The surface this binder covered was an open face of beta strands on DrkC, a protein from Symbiodinium, together with the loops along its edges. Aromatic and aliphatic side chains lay exposed there among polar and charged ones.

The target sequence, possibly a single domain, was: MADSTVADLPAARAEMPMGLYHASARADELCFFSNETRNAVFKYDGTTLFGTYSVEGSCVKVRWHRKVYTKIGRTTKEIKEDIDMQEEMTVEENGYAARFRDAVYRHQRLTGWKDD

The starting minibinder, 93 residues long, was: PKYSALANFKKKGYLDIFVIVISPDEKKAKKAAEKILKELAKKFGADIDDPDSELTEHRFENRVFLFLKAKKFDKEKVKKGKAFYNEGDYDLN

In silico complex, binder last:
Amino acid sequence: MADSTVADLPAARAEMPMGLYHASARADELCFFSNETRNAVFKYDGTTLFGTYSVEGSCVKVRWHRKVYTKIGRTTKEIKEDIDMQEEMTVEENGYAARFRDAVYRHQRLTGWKDD
Amino acid sequence: PKYSALANFKKKGYLDIFVIVISPDEKKAKKAAEKILKELAKKFGADIDDPDSELTEHRFENRVFLFLKAKKFDKEKVKKGKAFYNEGDYDLN
């Protein structure tokens, strides 16, 4: 395609199983909201990052645009910051794992709330 | 509008409920996100208006994100560290 103005790049997305991914022996959580929203959430050490992601081959590109964390001082308070931070992850195990920040986050089985 | 939602409890003592709605109509997106959050909170025995709960709203582009950290919830409905996930098209009728 000579004109790569948008559709071509998004059309190269590989599917990742949506849901929660956990690294062994860590409380950190990586969540991909797949299909329509393409949002990502990363929770670690009292901090939550909110962003969007795209998948191209074995690369997941994430743009974090919101950071929420707790600052402890004379009073405990939640800090909400707009940010612009871009990170990459490597897709492993046929989409069921992501290598991110020197750890491997593996997909966890999910149930839908409509299953009740 | 299109949505994704997840509810998760870990031994850290909070039930986390994430709701994301995408729509070019920001008012519809916010209304849908609030309704979905209320349905999930009710399902898990959480009270959005509880003063110990923390609700974060974030908006960018065509998305509204609601994140509820609920301190009170029905542990029988979320036990065993299970995560609940759903997505689809939310009807605002």
């Amino acid at each position: 395609m000579a004109d790569s103005t948008v559709a071509d790049l998004p059309a190269a997305r590989a599917e990742m199983p949506m849901g929660l991914y956990h690294a062994s022996a860590r409380a950190d959580e990586l969540c991909f909201f797949s299909n329509e929203t393409r949002n990502a959430v990363f929770k670690y050490d009292g901090t939550t990052l909110f962003g969007t992601y795209s998948v191209e081959g074995s690369c997941v590109k994430v743009r974090w645009h919101r950071k929420v964390y707790t600052k402890i001082g004379r009073t405990t308070k939640e800090i909400k910051e707009d940010i612009d931070m871009q990170e990459e992850m490597t897709v492993e195990e046929n989409g069921y794992a992501a290598r991110f920040r020197d750890a491997v986050y593996r997909h966890q089985r999910l149930t839908g709330w409509k299953d009740d | 509008p299109k949505y994704s939602a997840l509810a998760n409890f870990k031994k850290k003592g909070y039930l986390d409920i994430f709701v994301i709605v995408i729509s070019p109509d920001e008012k519809k997106a916010k209304k849908a996100a609030e309704k979905i959050l209320k349905e999930l909170a009710k399902k898990f025995g959480a009270d959005i208006d509880d003063p110990d709960s923390e609700l974060t709203e974030h908006r960018f582009e065509n998305r509204v994100f609601l994140f509820l950290k609920a301190k009170k919830f029905d542990k029988e409905k979320v036990k065993k560290g299970k995560a609940f996930y759903n997505e689809g098209d939310y009807d605002l009728n």

Every structure here was computed, and every effect on binding was judged from a predicted interface, not measured.

At the outset, the binder's strands lay across the target's Leu20, Phe33, Val41 and Phe50, while its first helix and fifth strand met the target's Trp113. Each new design was built on the running best.

The first design changed glutamate 54 to glutamine, in the binder's third strand, and was predicted to be harmless, though no better. Glutamate had no lasting partner, and glutamine only grazed the target's Lys71. The binder shifted and lost hydrogen bonds elsewhere. The starting design remained the running best.

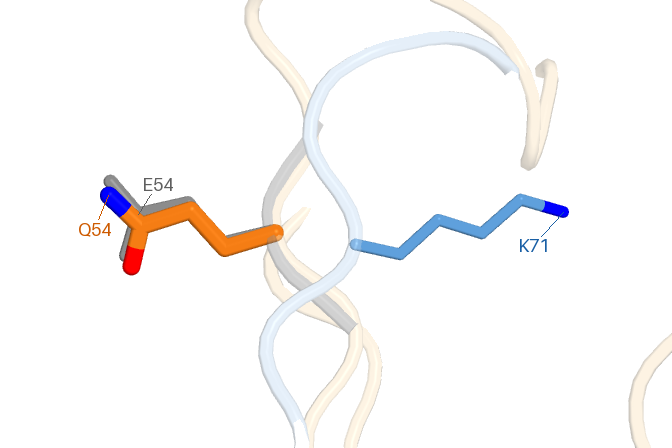
Glutamate 54 to glutamine near the target's Lys71, with the old binder laid onto the new pose, the old side chain gray, the new one orange and the target blue. Only one of the repeated predictions is pictured each time, with dashes for its possible hydrogen bonds; some don't hold up in repeat predictions, and the text doesn't count them.

Next came phenylalanine 18 to glutamine, in the second strand, and the modelled interface improved greatly. The ring had rested on the target's Val41, whereas glutamine lay against Phe33 and hydrogen-bonded to Lys43. A slender side chain with a polar tip probably suited this border between greasy and charged surface. This became the running best.

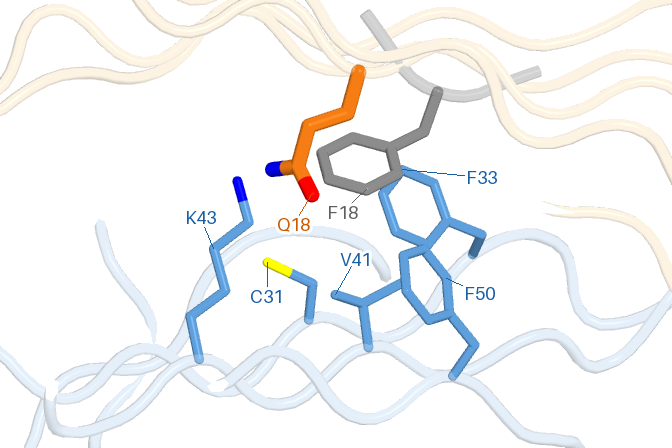
Phenylalanine 18 to glutamine, among the target's Phe33, Val41 and Lys43.

Asparagine 86 to phenylalanine, in the fifth strand, was predicted to impair binding. Both residues leaned on the target's Trp113, so the ring found no new partner, while the binder's neighbouring Tyr85 lost its hydrogen bond to the backbone of the target's Ser34.

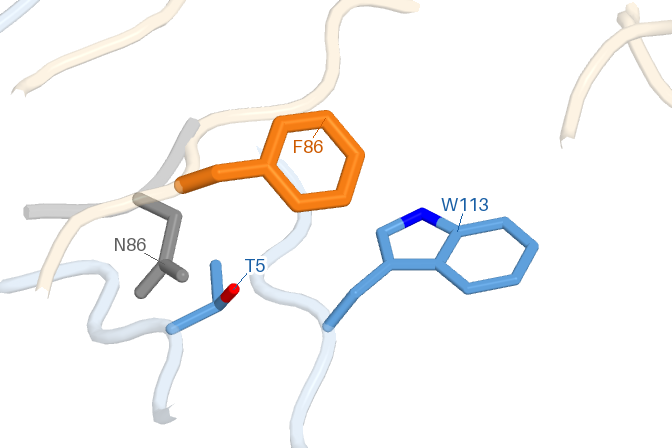
Asparagine 86 to phenylalanine, beside the target's Trp113.

Another design combined asparagine 8 to tyrosine, arginine 59 to glutamine and asparagine 86 to phenylalanine, and was predicted to bind far more weakly. In the first strand, tyrosine kept the hydrogen bond to the target's Glu29 but gave up contact with Leu20. The other positions changed no partners, so the contacts hardly explained so large a drop.

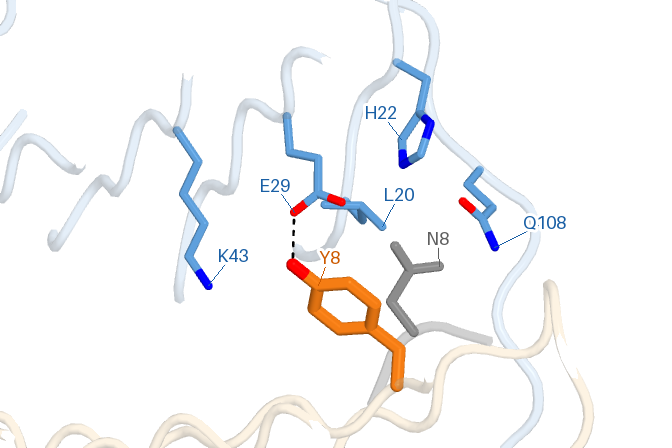
Asparagine 8 to tyrosine, near the target's Leu20 and Glu29.

With glutamine 18 to histidine, isoleucine 48 to valine and phenylalanine 65 to serine, the modelled interface deteriorated sharply. Histidine traded the target's Phe33 and Lys43 for Val41, and loop residue 48 lost a backbone hydrogen bond to the target's Arg74. In the fourth strand, phenylalanine had covered the target's Val41 and Phe50, but serine scarcely reached Phe50. Any of these losses could have contributed.

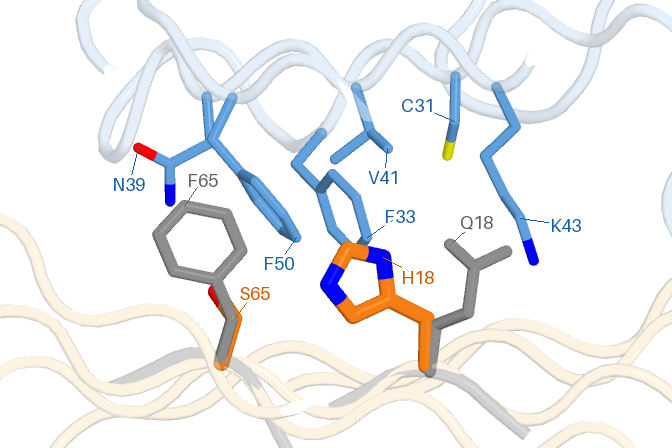
Glutamine 18 to histidine and phenylalanine 65 to serine, facing the target's Phe33, Val41 and Phe50.

Lysine 10 to valine, threonine 56 to serine and glutamate 57 to alanine were together expected to hurt badly. The original strand residues had only brushed the target's Glu29, Thr76 and Glu78. The new binder could not be placed reliably, leaving no contacts to interpret.

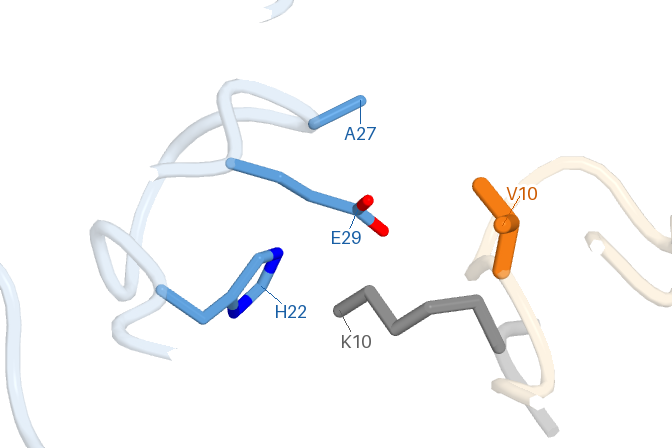
Lysine 10 to valine, with the target's His22, Ala27 and Glu29.

On its own, arginine 59 to glutamine was predicted to be harmful. Neither side chain at this third-strand position held on to the target, so the contacts offered no explanation.

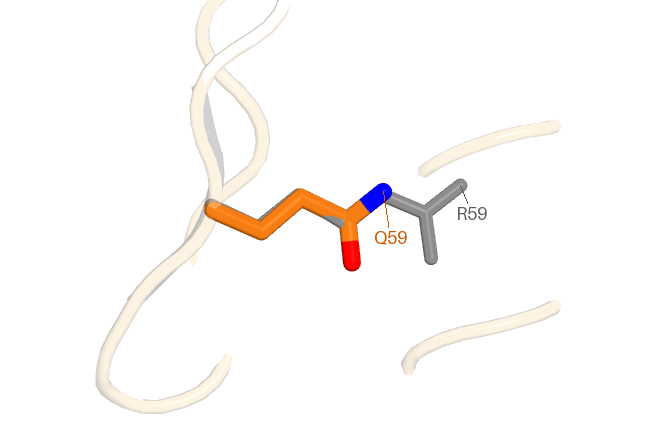
Arginine 59 to glutamine, with no target residue close enough to draw.

A design carrying asparagine 8 to tyrosine, alanine 83 to valine and asparagine 86 to phenylalanine was predicted to bind more tightly. Alanine, in a loop, had made backbone hydrogen bonds to the target's Arg109 and Thr111. Valine kept the one to Thr111 and nestled against Leu20 and Leu110, plausibly burying more hydrophobic surface. The binder's Tyr8 met the target's Leu20 and Glu29, and its Phe44 joined Phe86 on the target's Trp113. All three mutations entered the running best alongside Gln18.

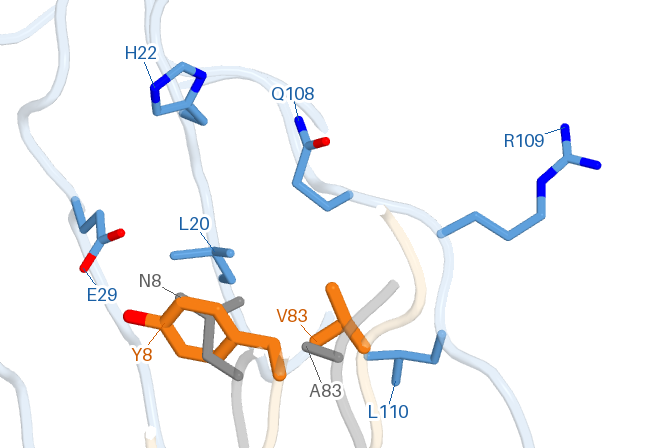
Alanine 83 to valine and asparagine 8 to tyrosine, near the target's Leu20, Glu29 and Leu110.

Then came lysine 10 to arginine, phenylalanine 60 to threonine and phenylalanine 65 to methionine, a set predicted to impair binding. Arginine gave up lysine's salt bridge with the target's Glu29 for a hydrogen bond to His22. Threonine lost most of the ring's contact with the target's Thr52 and His65, and methionine held Phe50 but not Val41. The binder also moved, and the blame could not be divided.

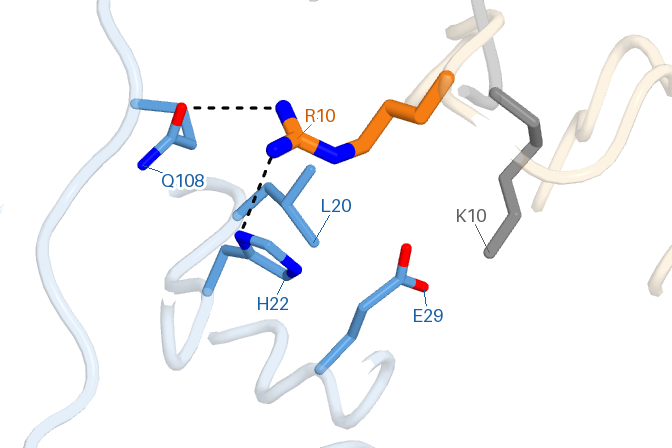
Lysine 10 to arginine, near the target's His22 and Glu29.

Glutamine 18 to tyrosine was predicted to be very harmful. Like phenylalanine and histidine before it, tyrosine sat on the target's Val41 instead of Phe33, suggesting that rings fitted poorly here, even polar ones. The binder's Lys2 also lost its salt bridge with the target's Glu36.

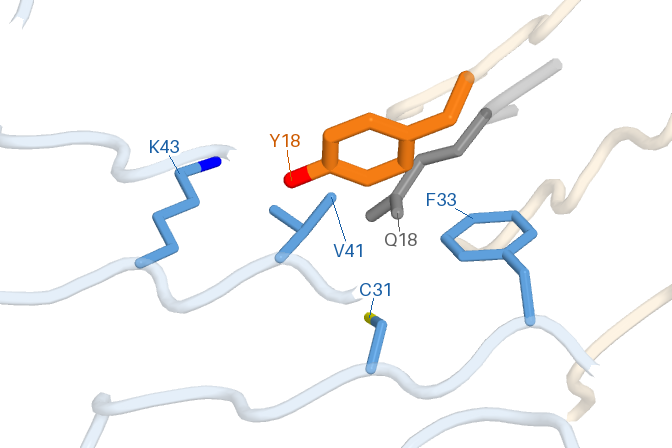
Glutamine 18 to tyrosine, among the target's Phe33, Val41 and Lys43.

Changing leucine 6 to isoleucine, lysine 10 to tyrosine and isoleucine 20 to tryptophan made the modelled interface deteriorate. In the first strand, Ile6 no longer reached the target's Cys31, and Tyr10 exchanged the salt bridge for contacts with the target's His22 and Gln108. Tryptophan, in the second strand, spread onto the target's Val41 and Phe50, but the binder's helix lost contacts with Trp113. The local gain apparently failed to repay the losses.

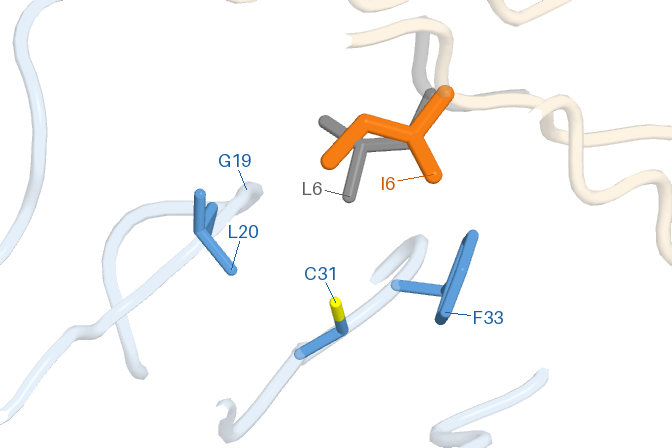
Leucine 6 to isoleucine, against the target's Gly19, Leu20, Cys31 and Phe33.

Alanine 5 to phenylalanine, histidine 58 to tyrosine and arginine 59 to tyrosine were jointly predicted to impair binding severely. Histidine, in the third strand, had touched the target's Phe50 and Lys67 and hydrogen-bonded to Tyr69. Its replacement met Phe50, His65 and Arg66 without that bond. As the binder shifted, its Phe5 reached the target's Trp113, its Phe84 left that residue, and its Tyr59 found no steady partner.

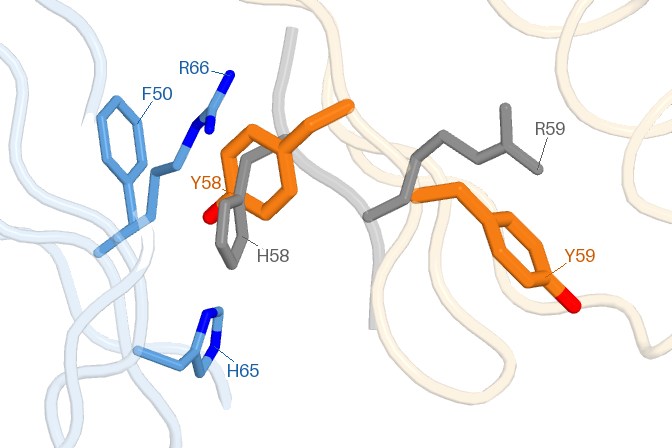
Histidine 58 to tyrosine and arginine 59 to tyrosine near the target's Phe50, His65 and Arg66, with the old binder laid onto the new pose.

Valine 83 to alanine gave a design predicted to bind far more weakly. The short side chain lost the target's Leu20 and Leu110, and the backbone bond to Thr111 went too. This reversal isolated valine's contribution: Tyr8 and Phe86 did not sustain the earlier predicted gain without it.

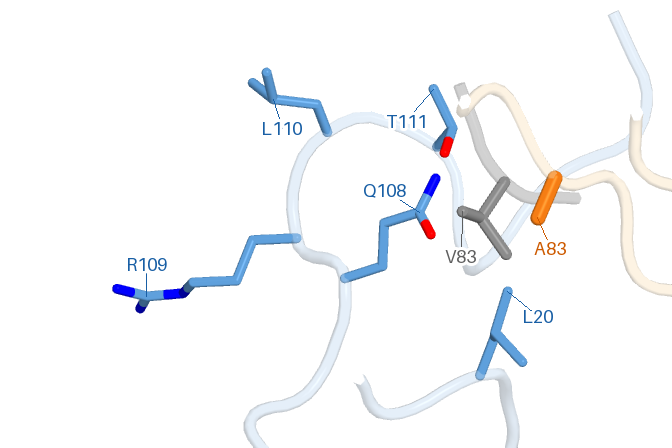
Valine 83 to alanine, near the target's Leu20, Leu110 and Thr111.

After isoleucine 20 to phenylalanine, the modelled interface deteriorated greatly. Both residues touched the target's Phe33 and Asn39, but the binder moved, and its Leu6 and Gln18 came away from the target's Leu20 and Phe33, respectively. The ring may have been too bulky, which would also fit the tryptophan design.

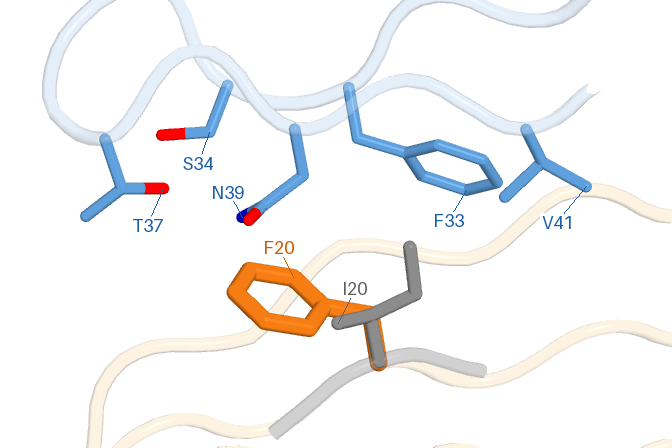
Isoleucine 20 to phenylalanine, beside the target's Phe33 and Asn39.

Phenylalanine 84 to serine, in the fifth strand, was expected to hurt a great deal. The ring had lain against the target's Thr111 and Trp113, while serine held neither, and the binder's Tyr85 lost the target's Phe33 and Ser34. The large side chain probably helped seat this strand.

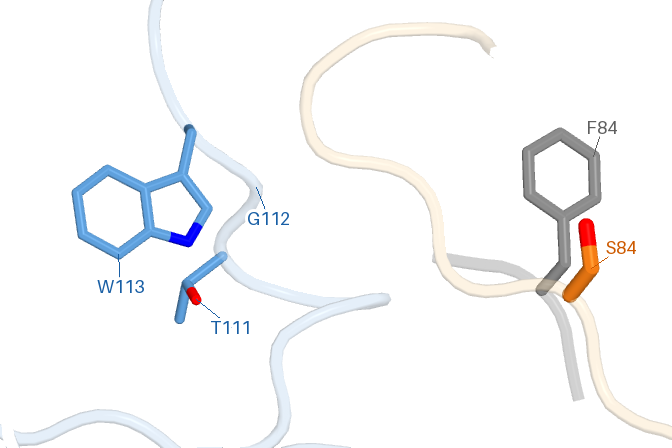
Phenylalanine 84 to serine, beside the target's Thr111 and Trp113.

Glutamate 87 to isoleucine, further along that strand, was predicted to be strongly harmful. Glutamate had merely skimmed the target's Ser34, whereas isoleucine met Met18 and Lys114 and made a backbone hydrogen bond with Asp115. But the binder shifted, losing first-strand contacts with the target's Leu20 and Phe33. The gain at the edge seemingly came at the centre's expense.

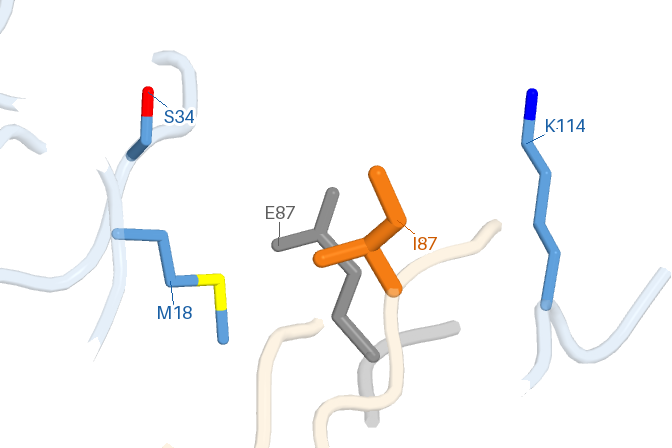
Glutamate 87 to isoleucine, near the target's Met18, Ser34 and Lys114.

The best design overall was the eighth, carrying asparagine 8 to tyrosine, phenylalanine 18 to glutamine, alanine 83 to valine and asparagine 86 to phenylalanine. Its interface was modelled confidently, and it was predicted to bind far more tightly than the start.

Its sequence was: PKYSALAYFKKKGYLDIQVIVISPDEKKAKKAAEKILKELAKKFGADIDDPDSELTEHRFENRVFLFLKAKKFDKEKVKKGKVFYFEGDYDLN

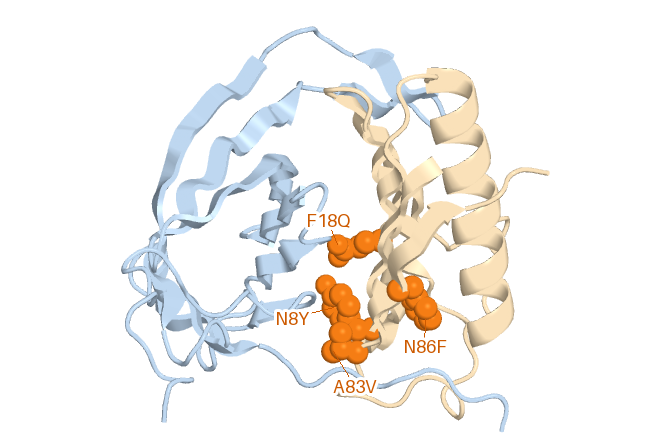
The whole final complex, with the target pale blue, the binder pale orange and side chains differing from the start as orange spheres.

So what did this target want from a binder? The predictions most clearly favored glutamine at 18 and isoleucine at 20 against the target's Phe33, valine at 83 against its Leu20 and Leu110, and an aromatic ring at 84 against its Thr111 and Trp113. The binder's Leu6 and Tyr85 completed that hydrophobic cover. On weaker evidence, from combined mutations, they favored a salt-bridging lysine at 10, a hydrogen-bonding histidine at 58 and phenylalanines at 60 and 65.

They disfavored rings at 18 or 20, smaller residues at 83 or 84, isoleucine at 87 and, for unclear reasons, replacing the binder's Arg59. Above all, they favored keeping the binder seated on the target's Leu20 and Phe33 over adding contacts elsewhere.